Biochemist: This site mixes exposed leucines and a methionine with charged side chains of both signs, mostly on helices. How does a binder cover the greasy parts while accommodating the charges? The target is a DUF2795 domain-containing protein from Pseudonocardia, possibly just one domain of it, and the binder is a nanobody, numbered sequentially along its chain.

Target: MGSRFHDSTADAIPGAVRRLTLEFPAMPRPEVVQVVRASRSDLAGVPTGAVPELLERLARERLLMRAE

Starting nanobody: QVQLVESGGGLVQAGGSLRLSCAASGSLSSLIIVGWYRQAPGKERELVAAILIRSGDTYYADSVKGRFTISRDNAKNTVYLQMNSLKPEDTAVYYCAARDRATGLDYWGQGTQVTVSS

The two are predicted to dock like this:
Amino acid sequence: MGSRFHDSTADAIPGAVRRLTLEFPAMPRPEVVQVVRASRSDLAGVPTGAVPELLERLARERLLMRAE
Amino acid sequence: QVQLVESGGGLVQAGGSLRLSCAASGSLSSLIIVGWYRQAPGKERELVAAILIRSGDTYYADSVKGRFTISRDNAKNTVYLQMNSLKPEDTAVYYCAARDRATGLDYWGQGTQVTVSS
């Protein structure tokens, strides 16, 4: 078991995409996915237990800026 | 390159309060996230609280929820950790850490000692 949870927060990305797509219905889903994935990359090194909450919040912040 | 300097640590009796400061050498707006970590002797470093700089949204570990508050002052380029209802198990060296928005590099402070006596 060399790889230990590379993208081990897999539930965090799909969950964030699902909820944020609902929150931003005018935003194309591929754009929501891109923002969520970029946000996940910016949280590299953050403990995995904190990632689900912080990921959705960071991605929402970024989507709000794009929607304006 | 950003430097982080912690201050505000010290000795306090259980039930007391302390406020830690993390002063950044540059604008906080250049950072994605600032977090407070702590490490007690013989234990692994753990994330205690974090703040997303642009939105102000916060995260807390379960062990400190309701007792600790993280905040920031963008004008002073400083992030705070208000620690209330302190317990002996909060005794540790507290570090602030941040991630640069442009480079993705992590910066760490030198740490400040917090000791809570029973």

Structural biologist: All the structures and binding outcomes here are computed, and none is measured. Initially, CDR2 lies along target L54, R57, L58, E61 and M65. CDR1 touches target D42, L54 and L58, framework L47 meets target P47, and R99 in CDR3 hydrogen-bonds to the target backbone at D42 and A44.

Biochemist: The first round pairs R54L with S55M in CDR2. Do they do anything to binding?

Structural biologist: Yes, they strengthen predicted binding greatly. Binder R54 lies against target E61 and M65, and leucine adds R62. Binder S55 only grazes target E61, whereas methionine rests against E61, L64 and M65 and forms a backbone hydrogen bond to E61. Binder D57 gains a backbone bond to that glutamate too, bringing like charges close, while binder T58 loses its bond to target R57. Better hydrophobic coverage probably helps, though this round cannot divide the credit. Both changes enter the working design.

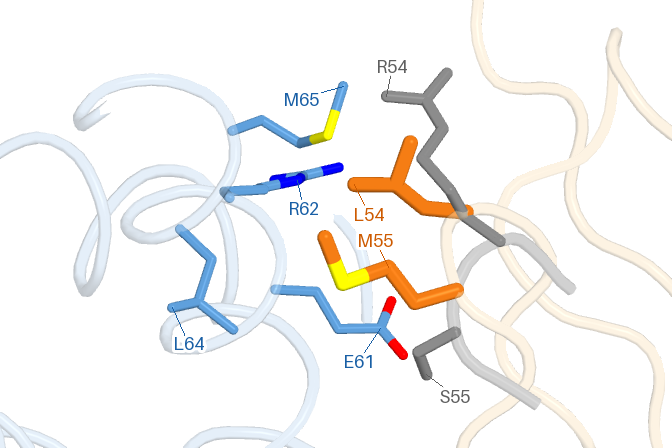
R54L and S55M beside target E61, R62, L64 and M65, with old side chains gray, new ones orange and target residues blue. Each close-up shows one of several predicted models, with close polar atoms joined by dashes; only those that persist from model to model count as bonds in the text.

Biochemist: I only want changes that improve binding. Does Y59H, also in CDR2, qualify?

Structural biologist: It doesn't; predicted binding goes down. Tyrosine lies on target A50, E53 and L54. Histidine keeps those neighbours and even adds a hydrogen bond to E53, but its smaller, more polar ring probably covers the patch less well. Tyrosine stays.

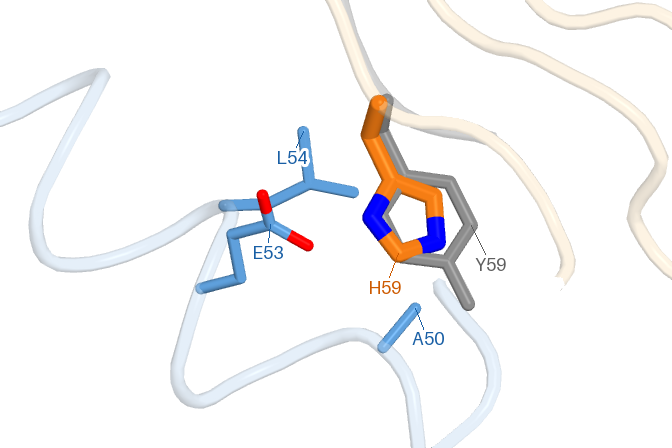
Y59H with target A50, E53 and L54.

Biochemist: Does D57V in CDR2 make the association less stable?

Structural biologist: Yes, much less stable in the prediction. Valine removes the negative charge near target E61 and still touches target R57, but the backbone bonds from binder positions 55 and 57 to E61 vanish, as does binder L54's contact with it. A branched, nonpolar side chain may sit poorly between these charged residues.

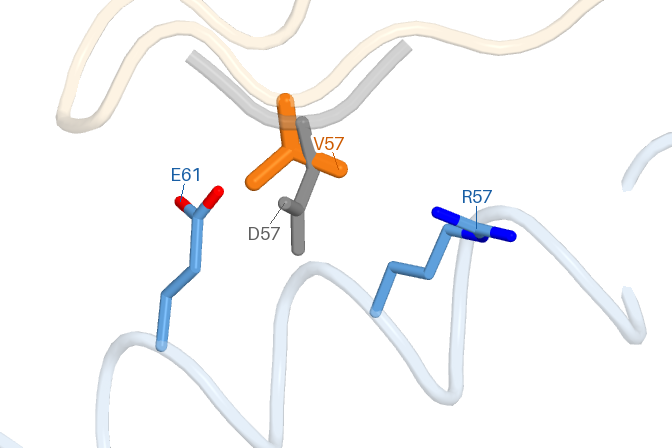
D57V with target R57 and E61.

Biochemist: How would you classify D57H: affinity-enhancing, affinity-reducing or neutral?

Structural biologist: Neutral, as modelled. Histidine gives up aspartate's contacts with target E61 and hydrogen-bonds to target E53 and R57 instead. Binder L54 loses target M65, and binder M55 loses its backbone bond. Gains and losses seem to cancel, so the working design keeps aspartate.

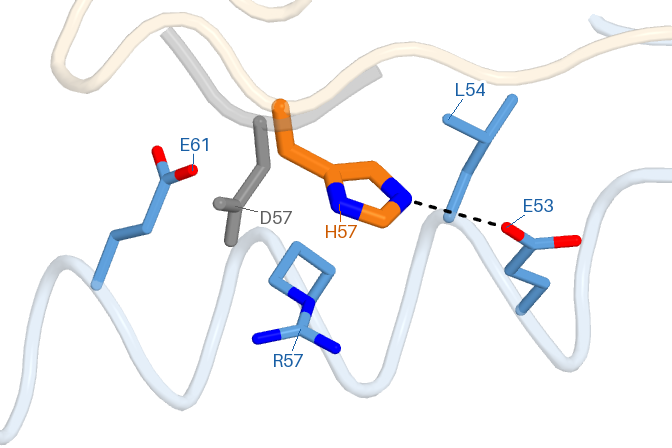
D57H with target E53, L54, R57 and E61.

Biochemist: What's the effect of Y59R on binding?

Structural biologist: Negative, and the predicted drop is large. The nanobody adopts a different pose. Where tyrosine covers target A50, E53 and L54, arginine ends up against target M65, hydrogen-bonding to the backbone of M65 and E68. A flexible, charged chain apparently cannot replace the ring on its original patch.

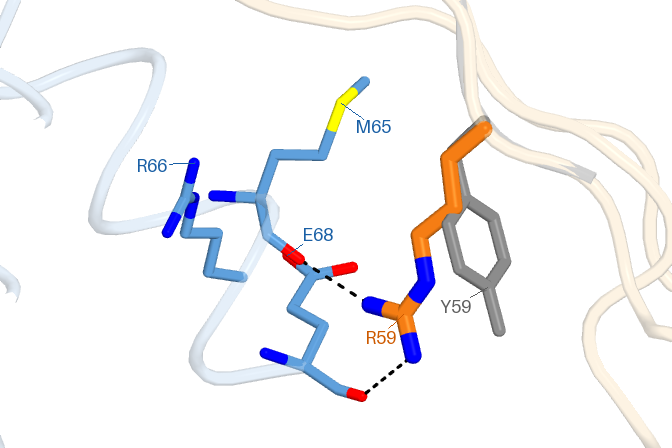
Y59R with the two designs superposed, showing target M65, R66 and E68.

Biochemist: Does G56T in CDR2 affect binding at all?

Structural biologist: Yes, it weakens predicted binding severely. Glycine only brushes target E61, yet with threonine no reliable pose emerges. Glycine allows backbone angles that other residues resist, so its role may be to shape the loop.

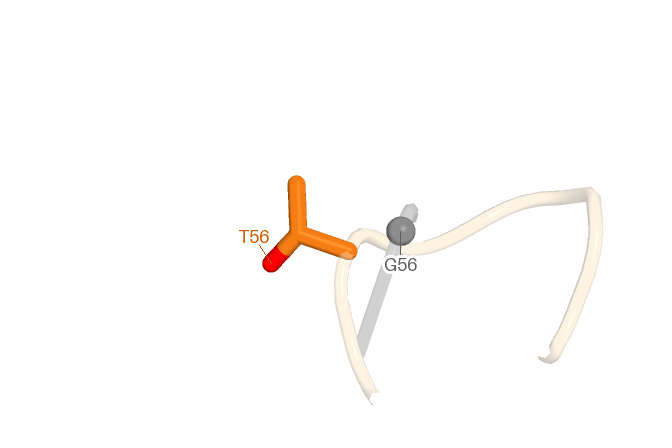
G56T, with no target residue near enough to be drawn.

Biochemist: Does G56M count as an improvement?

Structural biologist: It doesn't; computed binding falls sharply. Methionine, like glycine, hardly reaches target E61, while binder L54 loses its contact with E61 and binder M55 its backbone bond. The side chain adds little and seems to disturb its neighbours. Glycine stays.

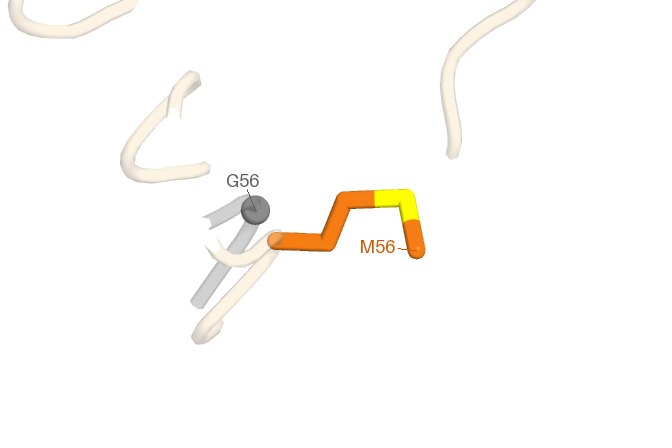
G56M, with no target residue within drawing range.

Biochemist: Over in CDR1, does I32L destabilize the complex?

Structural biologist: No, the predicted association becomes more stable. Both isomers touch target D42 and L58, and binder M55 and D57 actually lose their backbone bonds to target E61, so the contacts don't explain the gain. Leucine's shape may simply fit better. It joins the working design.

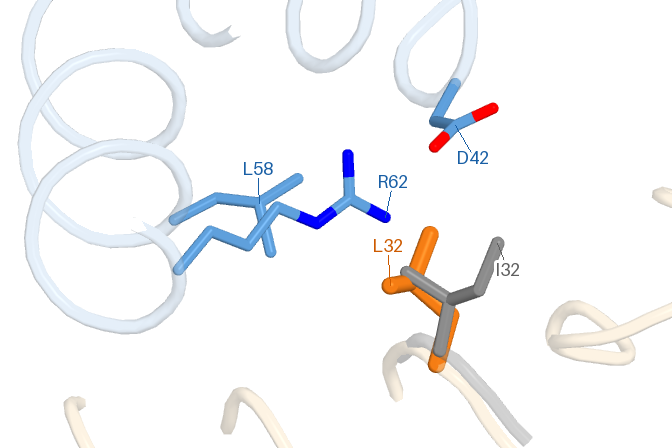
I32L with target D42, L58 and R62.

Biochemist: Which affinity class does L52N, in CDR2, fall into?

Structural biologist: Strongly affinity-reducing, by prediction. Binder L52 sits centrally, against target L54, R57, L58 and E61, and with asparagine the complex has no dependable pose. The two are similar in size, which suggests that the trouble is a polar amide facing the target's leucines.

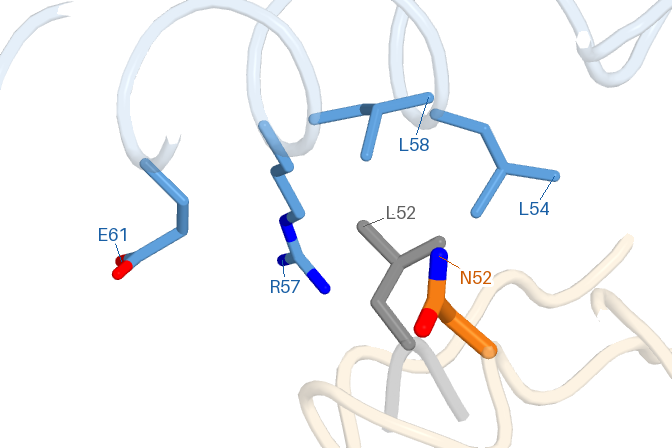
L52N with target L54, R57, L58 and E61.

Biochemist: What's the verdict on D57S?

Structural biologist: Positive, in the model. Aspartate touches target R57 but holds a negative charge near target E61. Serine keeps the R57 contact and hydrogen-bonds to E61 through both side chain and backbone. Binder M55 and T58 regain their backbone bonds, and binder L54 touches target R62 again. Valine also removes the charge and fares badly, so being small and able to donate a hydrogen bond probably matters. Serine is carried forward.

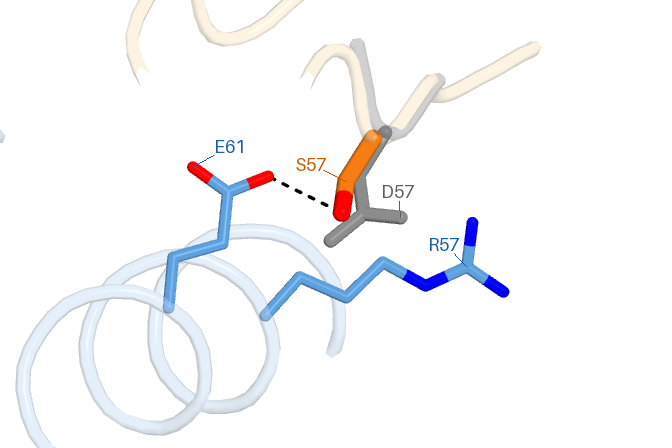
D57S with target R57 and E61.

Biochemist: L54R restores the binder's original arginine. Does that do anything?

Structural biologist: Yes, it weakens predicted binding. Leucine touches target E61, R62 and M65; arginine keeps only M65, and binder M55 loses its backbone bond. Leucine therefore contributes in its own right here, perhaps by lying along the hydrocarbon stems of the charged residues. It stays.

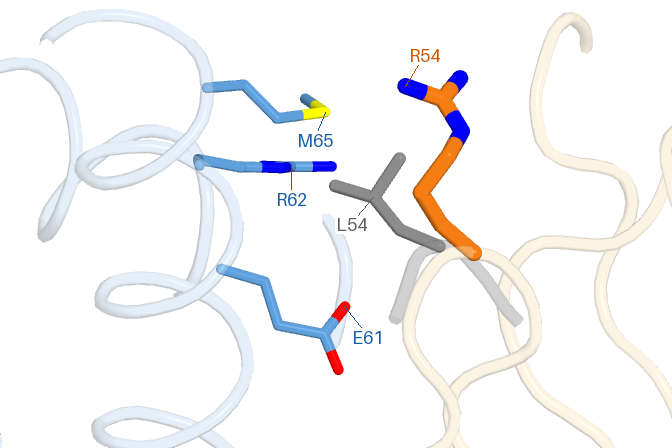
L54R with target E61, R62 and M65.

Biochemist: Does M55R make the cut as an improvement?

Structural biologist: It doesn't; predicted binding is flat. Arginine preserves methionine's backbone bond and its contacts with target E61, L64 and M65, and adds a salt bridge to target E68. Its long stem seems to stand in for methionine, while an exposed salt bridge may earn little in water. Methionine remains.

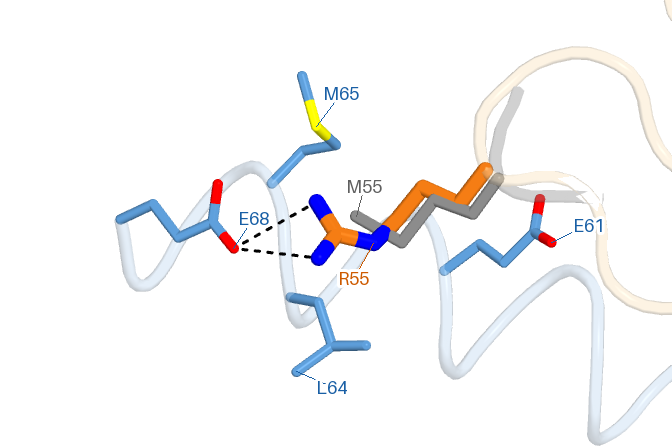
M55R with target E61, L64, M65 and E68.

Biochemist: This round combines G56N and Y59I. Is the association less stable?

Structural biologist: Yes, far less stable as computed, with no trustworthy pose. The binder gives up both the glycine near target E61 and the ring over target A50, E53 and L54. Other substitutions at each position hurt on their own, so either change could be responsible.

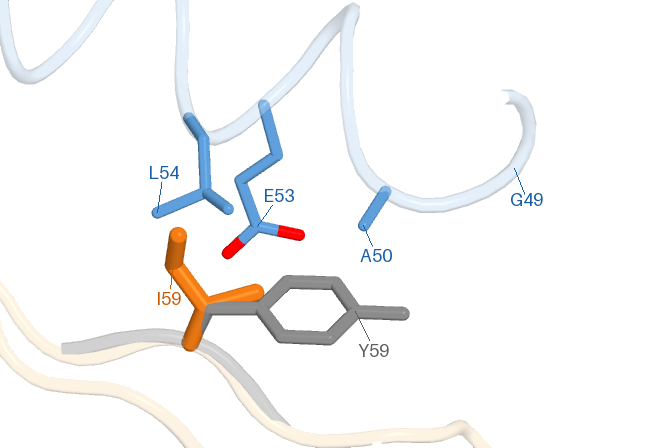
Y59I with the variant superposed on the working design, showing target G49, A50, E53 and L54.

Biochemist: How do you classify M55V together with R99V in CDR3?

Structural biologist: Markedly affinity-reducing in the prediction, and the nanobody cannot be placed with confidence. Valine is much shorter than the methionine that reaches target L64 and M65, and its side chain cannot make arginine's hydrogen bonds to the target backbone at D42 and A44. Their separate effects are unknown.

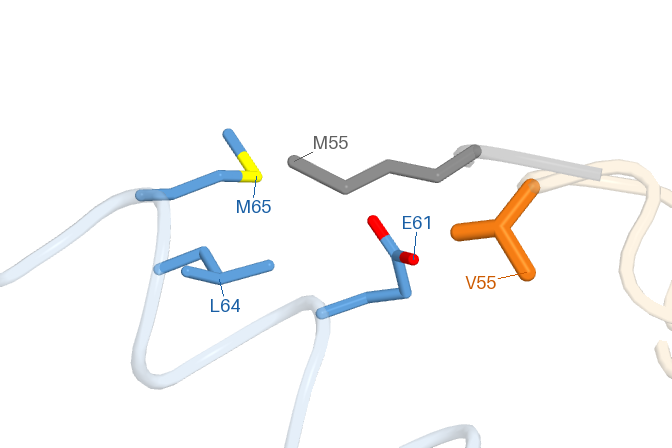
M55V with target E61, L64 and M65.

Biochemist: What about A50S with Y59K, both in the binder's CDR2?

Structural biologist: Negative, with a large predicted loss and no convincing pose. Binder A50 just grazes target L54, and binder Y59 covers that same leucine. Both changes put polar groups near it, which may be costly, but neither can be blamed individually.

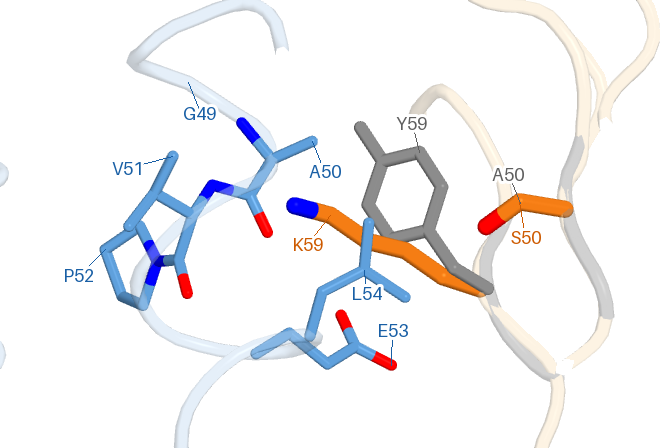
Y59K and A50S with the variant superposed on the working design, showing target G49, A50, V51, P52, E53 and L54.

Biochemist: Does G56Y make any difference to binding?

Structural biologist: Yes, it is predicted to weaken it greatly. Glycine's light touch on target E61 gives way to a tyrosine with no consistent target contact. Binder M55 picks up target L58, but binder L52 and L54 both lose E61, and the latter loses target R62 too. That again suggests a loop that needs glycine.

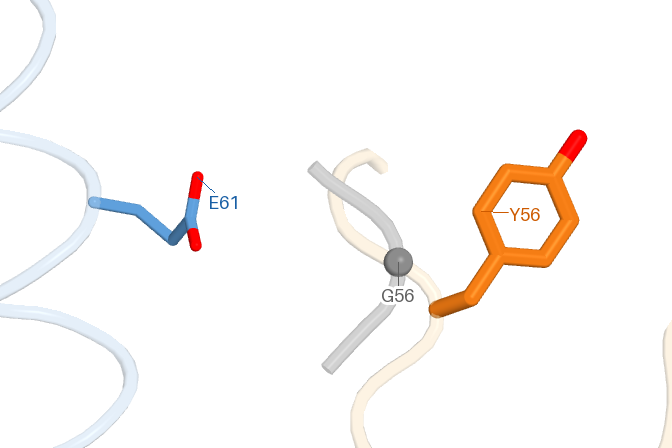
G56Y with target E61.

Biochemist: Would M55A qualify as a gain?

Structural biologist: It wouldn't; expected binding drops steeply. Alanine touches only target E61, losing L64, M65 and the backbone bond. Binder L54 also loses target R62 and M65, and binder S57 its backbone bond to E61. Since arginine is tolerated here, length looks like the requirement.

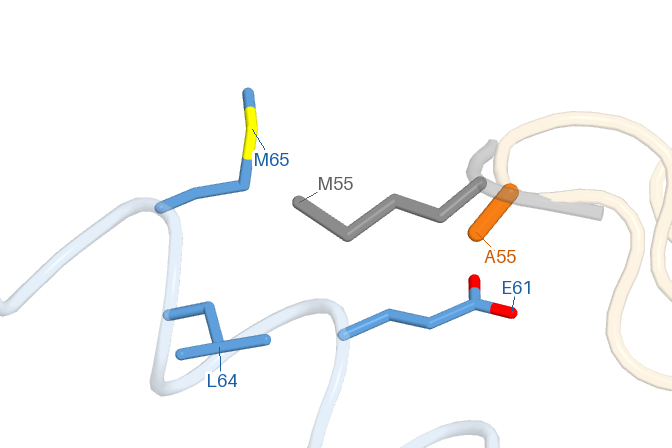
M55A with target E61, L64 and M65.

Biochemist: Which design comes out best overall?

Structural biologist: The working design with I32L, R54L, S55M and D57S. Its predicted binding is far better than the start's, and its interface is modelled with confidence.

Final nanobody: QVQLVESGGGLVQAGGSLRLSCAASGSLSSLLIVGWYRQAPGKERELVAAILILMGSTYYADSVKGRFTISRDNAKNTVYLQMNSLKPEDTAVYYCAARDRATGLDYWGQGTQVTVSS

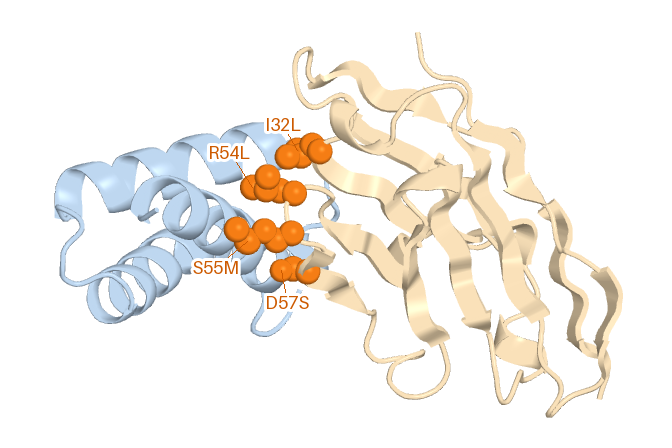
The whole final complex, with the target pale blue, the binder pale orange and the side chains changed by I32L, R54L, S55M and D57S as orange spheres.

Biochemist: So what does this target want from a binder?

Structural biologist: The predictions favor a mostly hydrophobic CDR2 with well-placed hydrogen bonds. On the binder, that means leucine at 52 over the target's leucines, leucine at 54 beside target M65, a long side chain at 55 reaching target L64 and M65, and tyrosine at 59 over target A50, E53 and L54. Binder position 56 does best as glycine, 57 as a serine bonding to target E61, and 32 as leucine. Binder I33, Y37, L47, T58 and R99 complete the interface, though none is varied alone.

The predictions disfavor replacing binder G56, shortening 55 to alanine, putting asparagine at 52, arginine at 54 or valine at 57, and trading the tyrosine at 59 for histidine or arginine. An extra hydrogen bond or salt bridge does not by itself ensure better predicted binding.